# Redesigning a minibinder for a Clostridium DUF6877 protein

Our target is a DUF6877 family protein from Clostridium, possibly a single domain of it: MNKQEKIIQIENIDDLINYSDRVPTVILQDVEKRIGDYLAMGGSYNDPYLKQQFRFINNYFKRYGITEK

We start from this 94-residue minibinder: SSSSSAESSFEKYKKYQKLRVEAYKKIAEGLKEEGIIPEAIFQTFEKKVDLAIEIIEKSESKGEIDPESEAYLEELADLLAEIEEIKEEQEKAQ

Computed backbone of the complex, before any changes:
């Protein structure tokens, strides 16, 4: 079990939803809309496009030192 | 058959939209527990969330985004963002 102060990383949609309260809603809204549009057009959960969206949030977490508590 | 068409993609989309709405509800519930919003405001938001879920479940898009569901989710997110802005203003006034 890893209880140390680790920077939060979003790796999938479940993570995105689980940590939504750690992201300013205006940022969350933008990322979620892009992901929703992509899925509606037939995109896959495992495509690089989704990882790019997660990376934007993960960079925010790293820049501001947001850790799991 | 329907391996990559609207049926499979549309079900993924609906599941994702329901997850978004439930996350918004949890965020609002946390704000209520922190004392940021009163219970009456949370209950109003909860009714809007319930309606959003009904709209999503009744969606029958034929391979395209359901604009009614998307617009309603955006309204919910806008309400949360407004509440968060008020919270930040109160913290600055401290």
């Amino acid at each position: 079990m890893n209880k140390q102060e680790k920077i939060i990383q979003i790796e999938n949609i479940d993570d995105l939803i689980n940590y939504s309260d750690r992201v300013p809603t205006v940022i969350l809204q933008d990322v979620e809309k892009r992901i929703g549009d992509y899925l509606a057009m037939g995109g896959s959960y495992n495509d690089p496009y989704l990882k790019q969206q997660f990376r934007f949030i993960n960079n925010y977490f790293k820049r501001y030192g947001i850790t799991e508590k | 058959s329907s391996s990559s068409s609207a049926e499979s993609s549309f079900e993924k989309y609906k599941k994702y939209q329901k997850l978004r709405v439930e996350a918004y509800k949890k965020i609002a519930e946390g704000l209520k527990e922190e004392g940021i919003i009163p219970e009456a405001i949370f209950q109003t938001f909860e009714k809007k969330v319930d309606l959003a879920i009904e709209i999503i479940e009744k969606s029958e898009s034929k391979g395209e985004i359901d604009p009614e569901s998307e617009a309603y989710l955006e309204e919910l997110a806008d309400l949360l963002a407004e509440i968060e802005e008020i919270k930040e203003e109160q913290e600055k006034a401290q």

The site on the target is mostly helical. It runs from Ile13 and Ile17 past Asp21, Thr25, Gln29 and Glu32 to Leu39 and Ala40, and ends in a loop carrying Gly43 and Tyr45. All the structures and effects we discuss are computed from models of the interface, and none is measured.

Every change is made to the binder, and each trial is compared with the current lead, the best design so far. At the outset that is the starting design, which has no reliable predicted placement on the target.

## The binder's loop and first helix

We begin with Lys62 to Ile, which is predicted to be harmful. A charged loop residue becomes hydrophobic, but neither version docks convincingly, so we have no contacts to explain the difference.

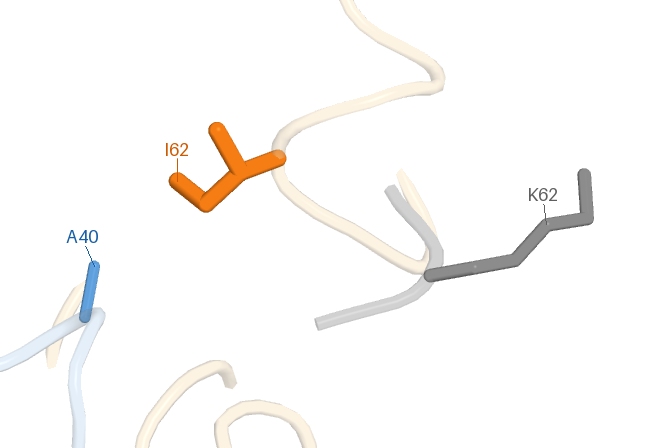
Lys62 to Ile with target Ala40, the old binder overlaid on the new pose; in the close-ups the old side chain is gray, the new one orange and the target's residues blue. Throughout, dashed lines are the polar contacts of just the one model drawn; the text follows the consensus of the predictions, so the two can differ.

The second trial pairs Arg20 to Lys with Tyr24 to Glu, and is expected to reduce affinity. The first helix keeps a positive charge at one position and trades an aromatic ring for an acid at the other. The placement stays uncertain, and so does the cause.

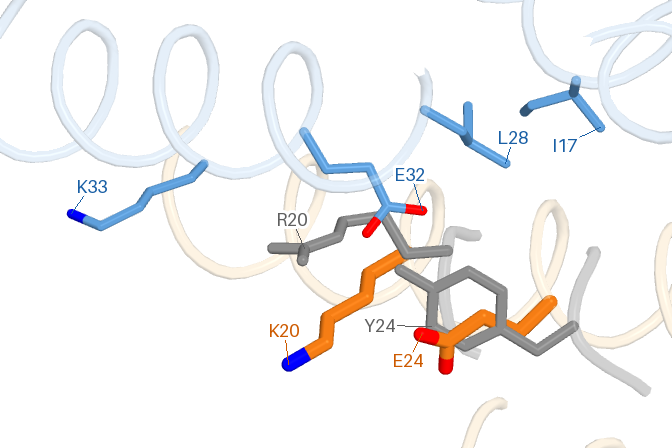
Arg20 to Lys and Tyr24 to Glu, with target Ile17, Leu28, Glu32 and Lys33.

Next come Arg20 to Gln, Glu70 to Ile and Glu74 to Lys, also predicted to be harmful. They alter charges on the first and third helices, again without yielding an interface we can trust.

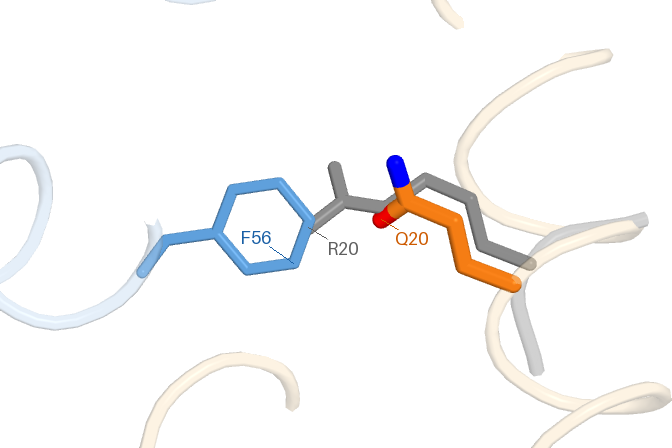
Arg20 to Gln with target Phe56, the old binder overlaid on the new pose.

Gly30 to Lys is expected to enhance affinity, and it gives us a new lead. The binder now settles on the site, with Lys30 just brushing target Asp21. Opposite charges may attract here, and lysine suits a helix better than flexible glycine does. With so faint a contact, both explanations are inferences.

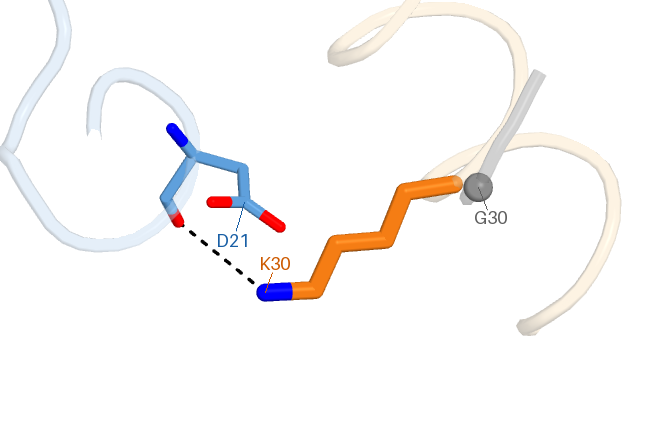
Gly30 to Lys, with target Asp21.

## The two helices facing the target

Now take Lys26 to Tyr, Glu70 to His and Ala77 to Arg, together predicted to be very harmful. In the lead, Lys26 hydrogen-bonds to the backbone of target Asn18, Ala77 rests against target Gln29, and Glu70 lies near the like charge of target Asp37. The variant has no dependable placement. Easing that repulsion may count for little if the hydrogen bond goes or arginine crowds the space alanine fills.

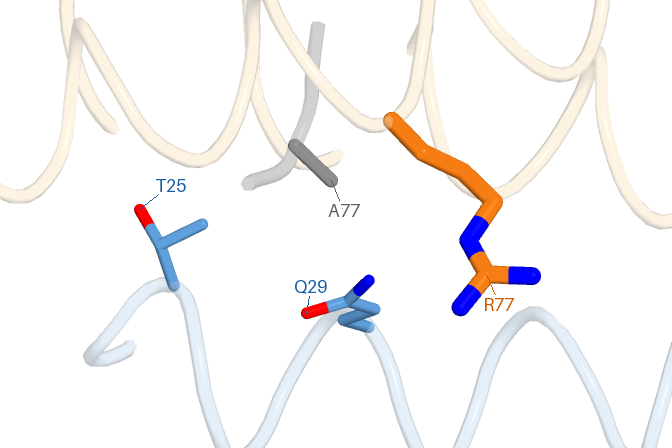
Ala77 to Arg with target Thr25 and Gln29, the variant overlaid on the earlier design's pose.

For Arg20 to Tyr, Glu74 to Trp and Asp78 to Tyr, we expect reduced affinity. Arg20 in the lead packs and forms a salt bridge with target Glu32. Asp78 hydrogen-bonds to target Gln29, while Glu74 grazes that residue and target Lys33. With aromatic rings at all three positions the docking becomes uncertain, perhaps because this polar surface loses its charged partners.

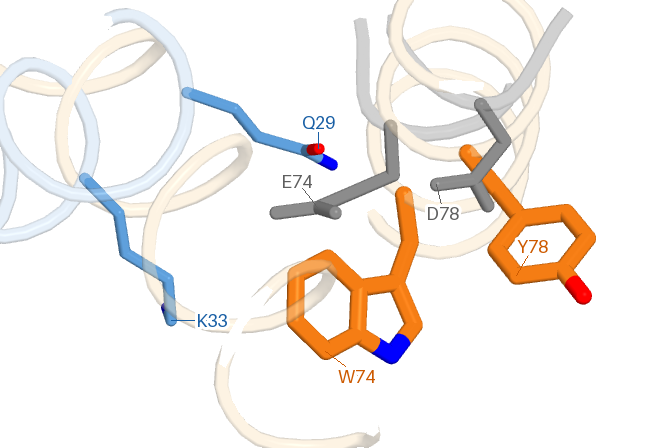
Asp78 to Tyr and Glu74 to Trp with target Gln29 and Lys33, the variant overlaid on the earlier design's pose.

Ile27 to Thr is expected to enhance affinity greatly, and we carry it forward. Isoleucine presses against target Ser20 and Asp21, whereas threonine only skims those two and target Thr25. Meanwhile binder Lys26 gains a hydrogen bond to the backbone of target Ile17, and binder Ala23 stops packing on that residue. A smaller, more polar side chain probably suits this polar patch and lets the helix reseat. Notice that less contact at one position can serve the interface as a whole.

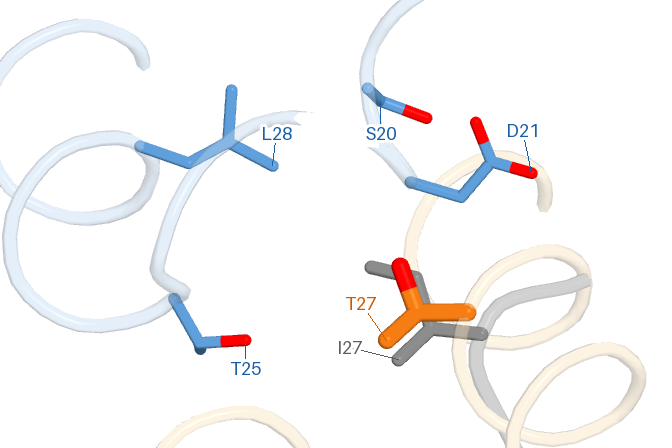
Ile27 to Thr, with target Ser20, Asp21, Thr25 and Leu28.

Combining Lys15 to Arg with Lys26 to Gln is predicted to be harmful. Arg15 packs and hydrogen-bonds with target Tyr45, which the lysine hardly reaches. Binder Ala23 and Thr27 also gain packing, on target Ile17 and Asp21 respectively. But Gln26 bonds only to the backbone of target Ile17, where Lys26 holds that of Asn18 as well. Losing this charged anchor may outweigh the gains, though we cannot separate the two changes.

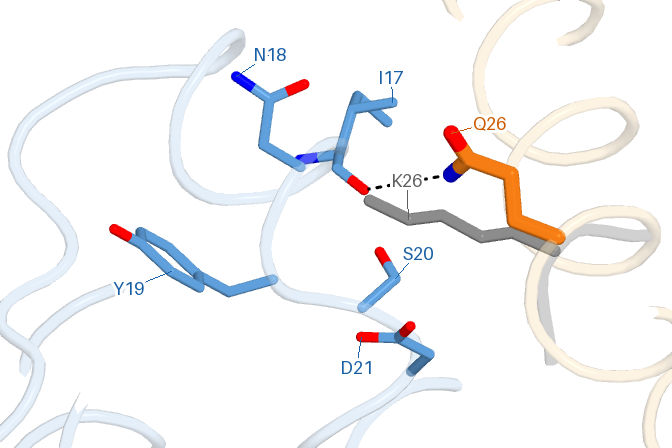
Lys26 to Gln, with target Ile17, Asn18, Tyr19, Ser20 and Asp21.

Ser9 to Arg, on its own, is expected to reduce affinity sharply. The serine, early in the first helix, lightly touches target Leu39, Ala40 and Gly42. Arginine lies against target Ala40, Met41 and Gly42, none of which offers an opposite charge. The added contact does not explain the loss, but a long, charged side chain may be costly to accommodate there.

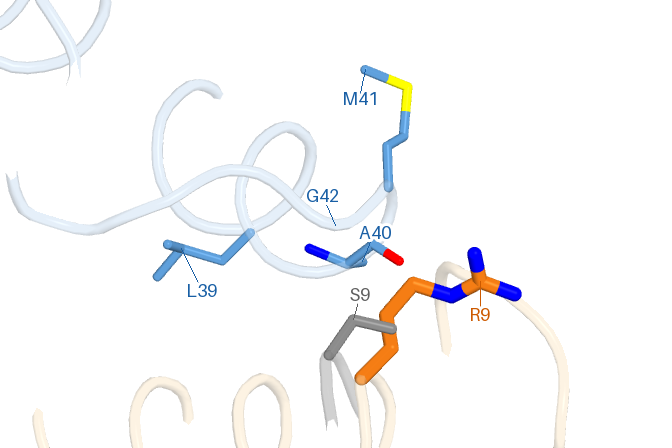
Ser9 to Arg, with target Leu39, Ala40, Met41 and Gly42.

## Around target Thr25 and Gly36

The combination of Arg20 to Asn, Glu74 to Leu and Glu84 to Asn is predicted to be very harmful. In the lead, Glu84 hydrogen-bonds to both the side chain and the backbone of target Thr25, Arg20 pairs with target Glu32, and Glu74 is only a marginal neighbor of target Gln29. The variant no longer docks reliably. Asparagine is short and neutral, so it may be unable to replace either of the two anchors.

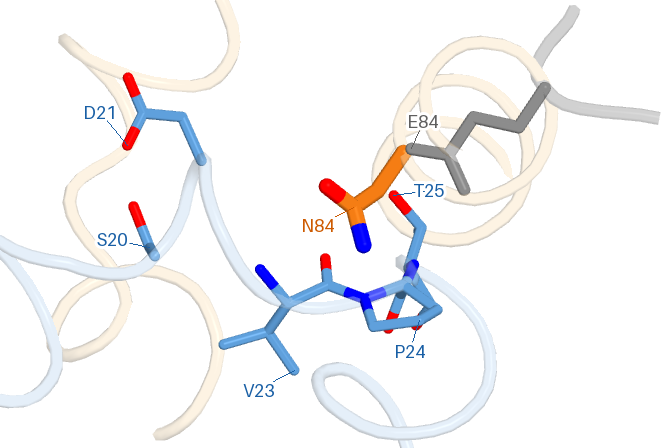
Glu84 to Asn with target Ser20, Asp21, Val23, Pro24 and Thr25, the variant overlaid on the earlier design's pose.

Ala71 to Gly, Tyr72 to Pro and Ala81 to Ile are together predicted to be helpful, and all three enter the lead. Positions 71 and 72 make no lasting contact with the target before or after. Ile81 packs against target Thr25 and Val26, which alanine scarcely reaches. Binder Tyr24 also comes to rest on target Thr25, giving up a hydrogen bond to target Glu32. Better hydrophobic filling is a plausible reason for the gain, but glycine and proline could also reshape the third helix.

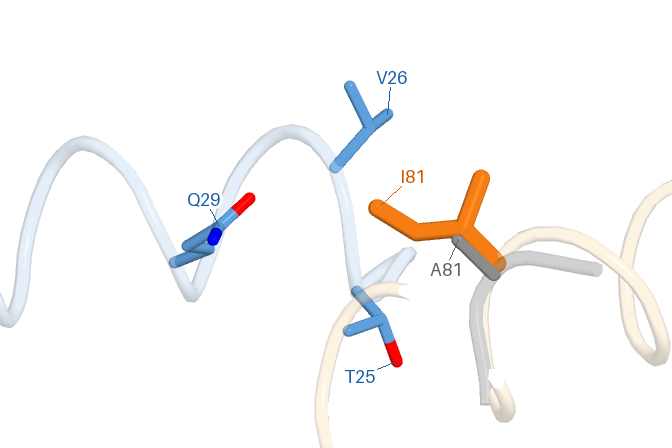
Ala81 to Ile, with target Thr25, Val26 and Gln29.

Tyr13 to Phe is predicted to be harmless but no real gain, so the lead keeps tyrosine. Both rings lie on target Gly36 and Ala40. Phenylalanine adds target Leu39, and binder Glu70 picks up packing on target Lys33. The ring seems to do the work here, with little help from the hydroxyl.

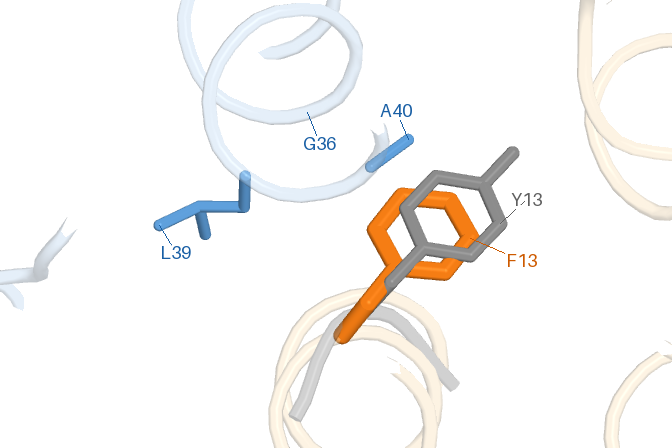
Tyr13 to Phe, with target Gly36, Leu39 and Ala40.

With Ala77 to Gln and Ile81 to Thr, we expect a large reduction in affinity. The lead's packing of Ala77 on target Gln29, and of Ile81 on target Thr25 and Val26, gives way to an uncertain placement. Threonine offers less hydrophobic surface, and glutamine may be too big, as arginine may be at the same position. Either change could be responsible.

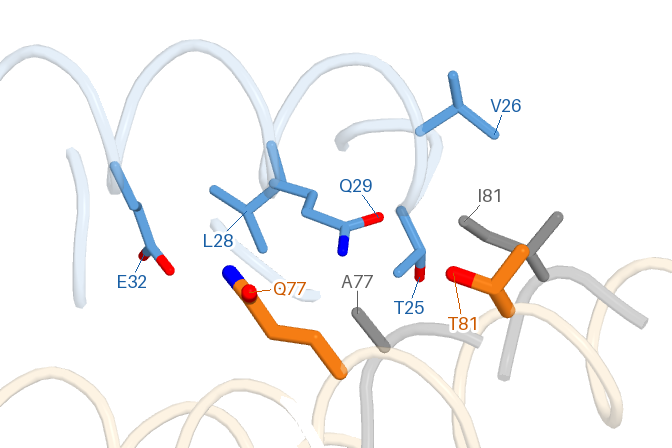
Ile81 to Thr and Ala77 to Gln, with target Thr25, Val26, Leu28, Gln29 and Glu32.

Glu84 to Arg is predicted to be very harmful. The glutamate packs on target Thr25 and hydrogen-bonds to its side chain and backbone, and with arginine the binder has no convincing position. A carboxylate can accept bonds from a hydroxyl and a backbone NH, whereas arginine is a donor. Together with the asparagine variant, this suggests a need for a strong acceptor with enough reach.

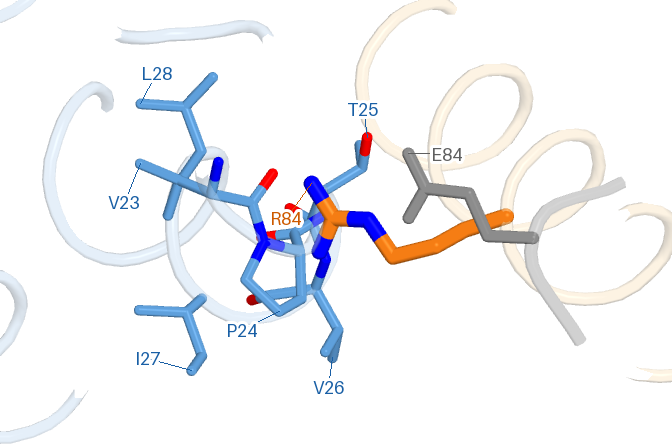
Glu84 to Arg with target Val23 through Leu28, the variant overlaid on the earlier design's pose.

## Along target Glu32 to Tyr45

Tyr16 to His with Asp66 to Arg is expected to enhance affinity, and the lead takes both. Histidine keeps tyrosine's hydrogen bond to the backbone of target Glu32 and its packing on target Ile35, Gly36 and Leu39, but no longer packs on target Ile13 or Glu32. Loop position 66 has no persistent contact either way. The smaller ring may fit more easily, or the charge reversal may act at a distance; the contacts do not settle it.

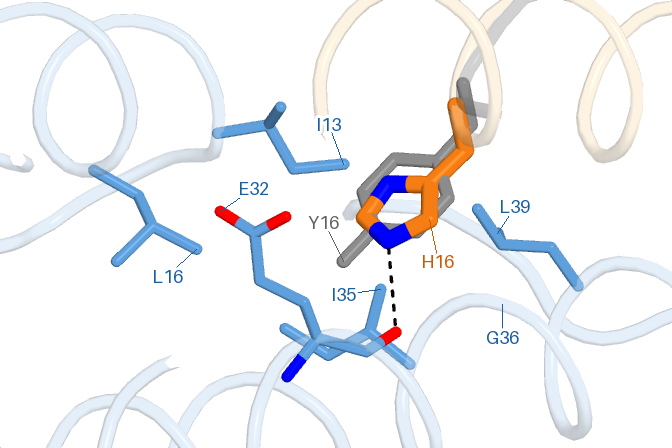
Tyr16 to His, with target Ile13, Leu16, Glu32, Ile35, Gly36 and Leu39.

Lys12 to Val, His16 to Val and Lys26 to Trp are together expected to reduce affinity severely. In the lead, Lys12 lies along target Leu39 and Tyr45 and hydrogen-bonds to the backbone of target Gly43. His16 and Lys26 also bond to the target's backbone. Valine side chains cannot do that, tryptophan is a bulky substitute for lysine, and the docking becomes unreliable, plausibly because all three anchors are disturbed at once.

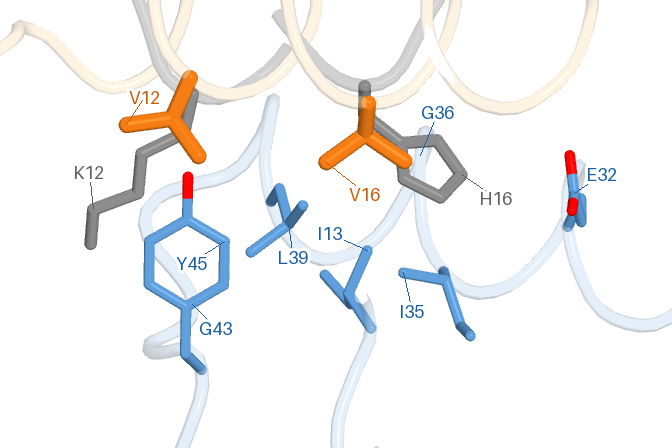
His16 to Val and Lys12 to Val with target residues including Glu32, Leu39, Gly43 and Tyr45, the variant overlaid on the earlier design's pose.

## What this target wants

The best design overall carries Gly30 to Lys, Ile27 to Thr, Ala71 to Gly, Tyr72 to Pro, Ala81 to Ile, Tyr16 to His and Asp66 to Arg. It is predicted to bind far better than the start, through a confidently modelled interface.

Here is its sequence: SSSSSAESSFEKYKKHQKLRVEAYKKTAEKLKEEGIIPEAIFQTFEKKVDLAIEIIEKSESKGEIRPESEGPLEELADLLIEIEEIKEEQEKAQ

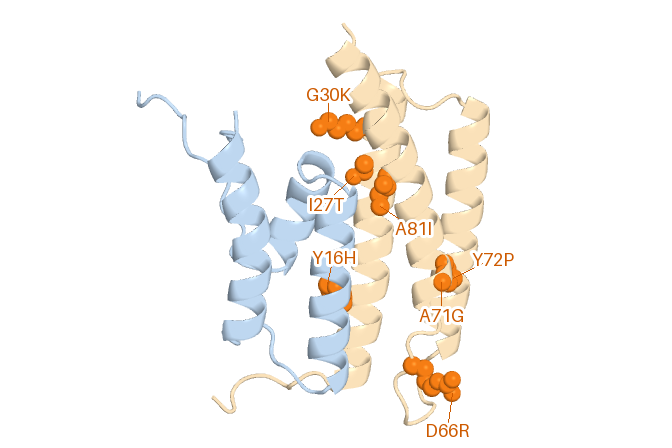
The whole final complex, with the target pale blue, the binder pale orange and the side chains that differ from the start as orange spheres.

The predictions favor a binder whose first helix offers hydrogen-bond donors to the target's backbone. Lys12 reaches target Gly43, His16 reaches target Glu32, Lys26 reaches target Ile17 and Asn18, and Lys30 now bonds to target Asp21, despite sitting near the like charge of target Arg22. Around these, the models favor an aromatic ring at binder position 13, small Ser9 and Thr27, and Arg20 packed against target Glu32 and Lys33.

On the third helix, they favor Glu84 as an acceptor for target Thr25, a hydrophobic side chain such as Ile81 against target Thr25 and Val26, and small Ala77 against target Gln29. Binder Tyr24 and Leu80 complete the packing around target Thr25.

The clearest things to avoid are arginine at binder position 9 or 84, and bulky isoleucine at 27. The predictions also discourage replacing Arg20 or Lys26, enlarging Ala77, or stripping the donors from positions 12 and 16, although that evidence comes only from combined changes.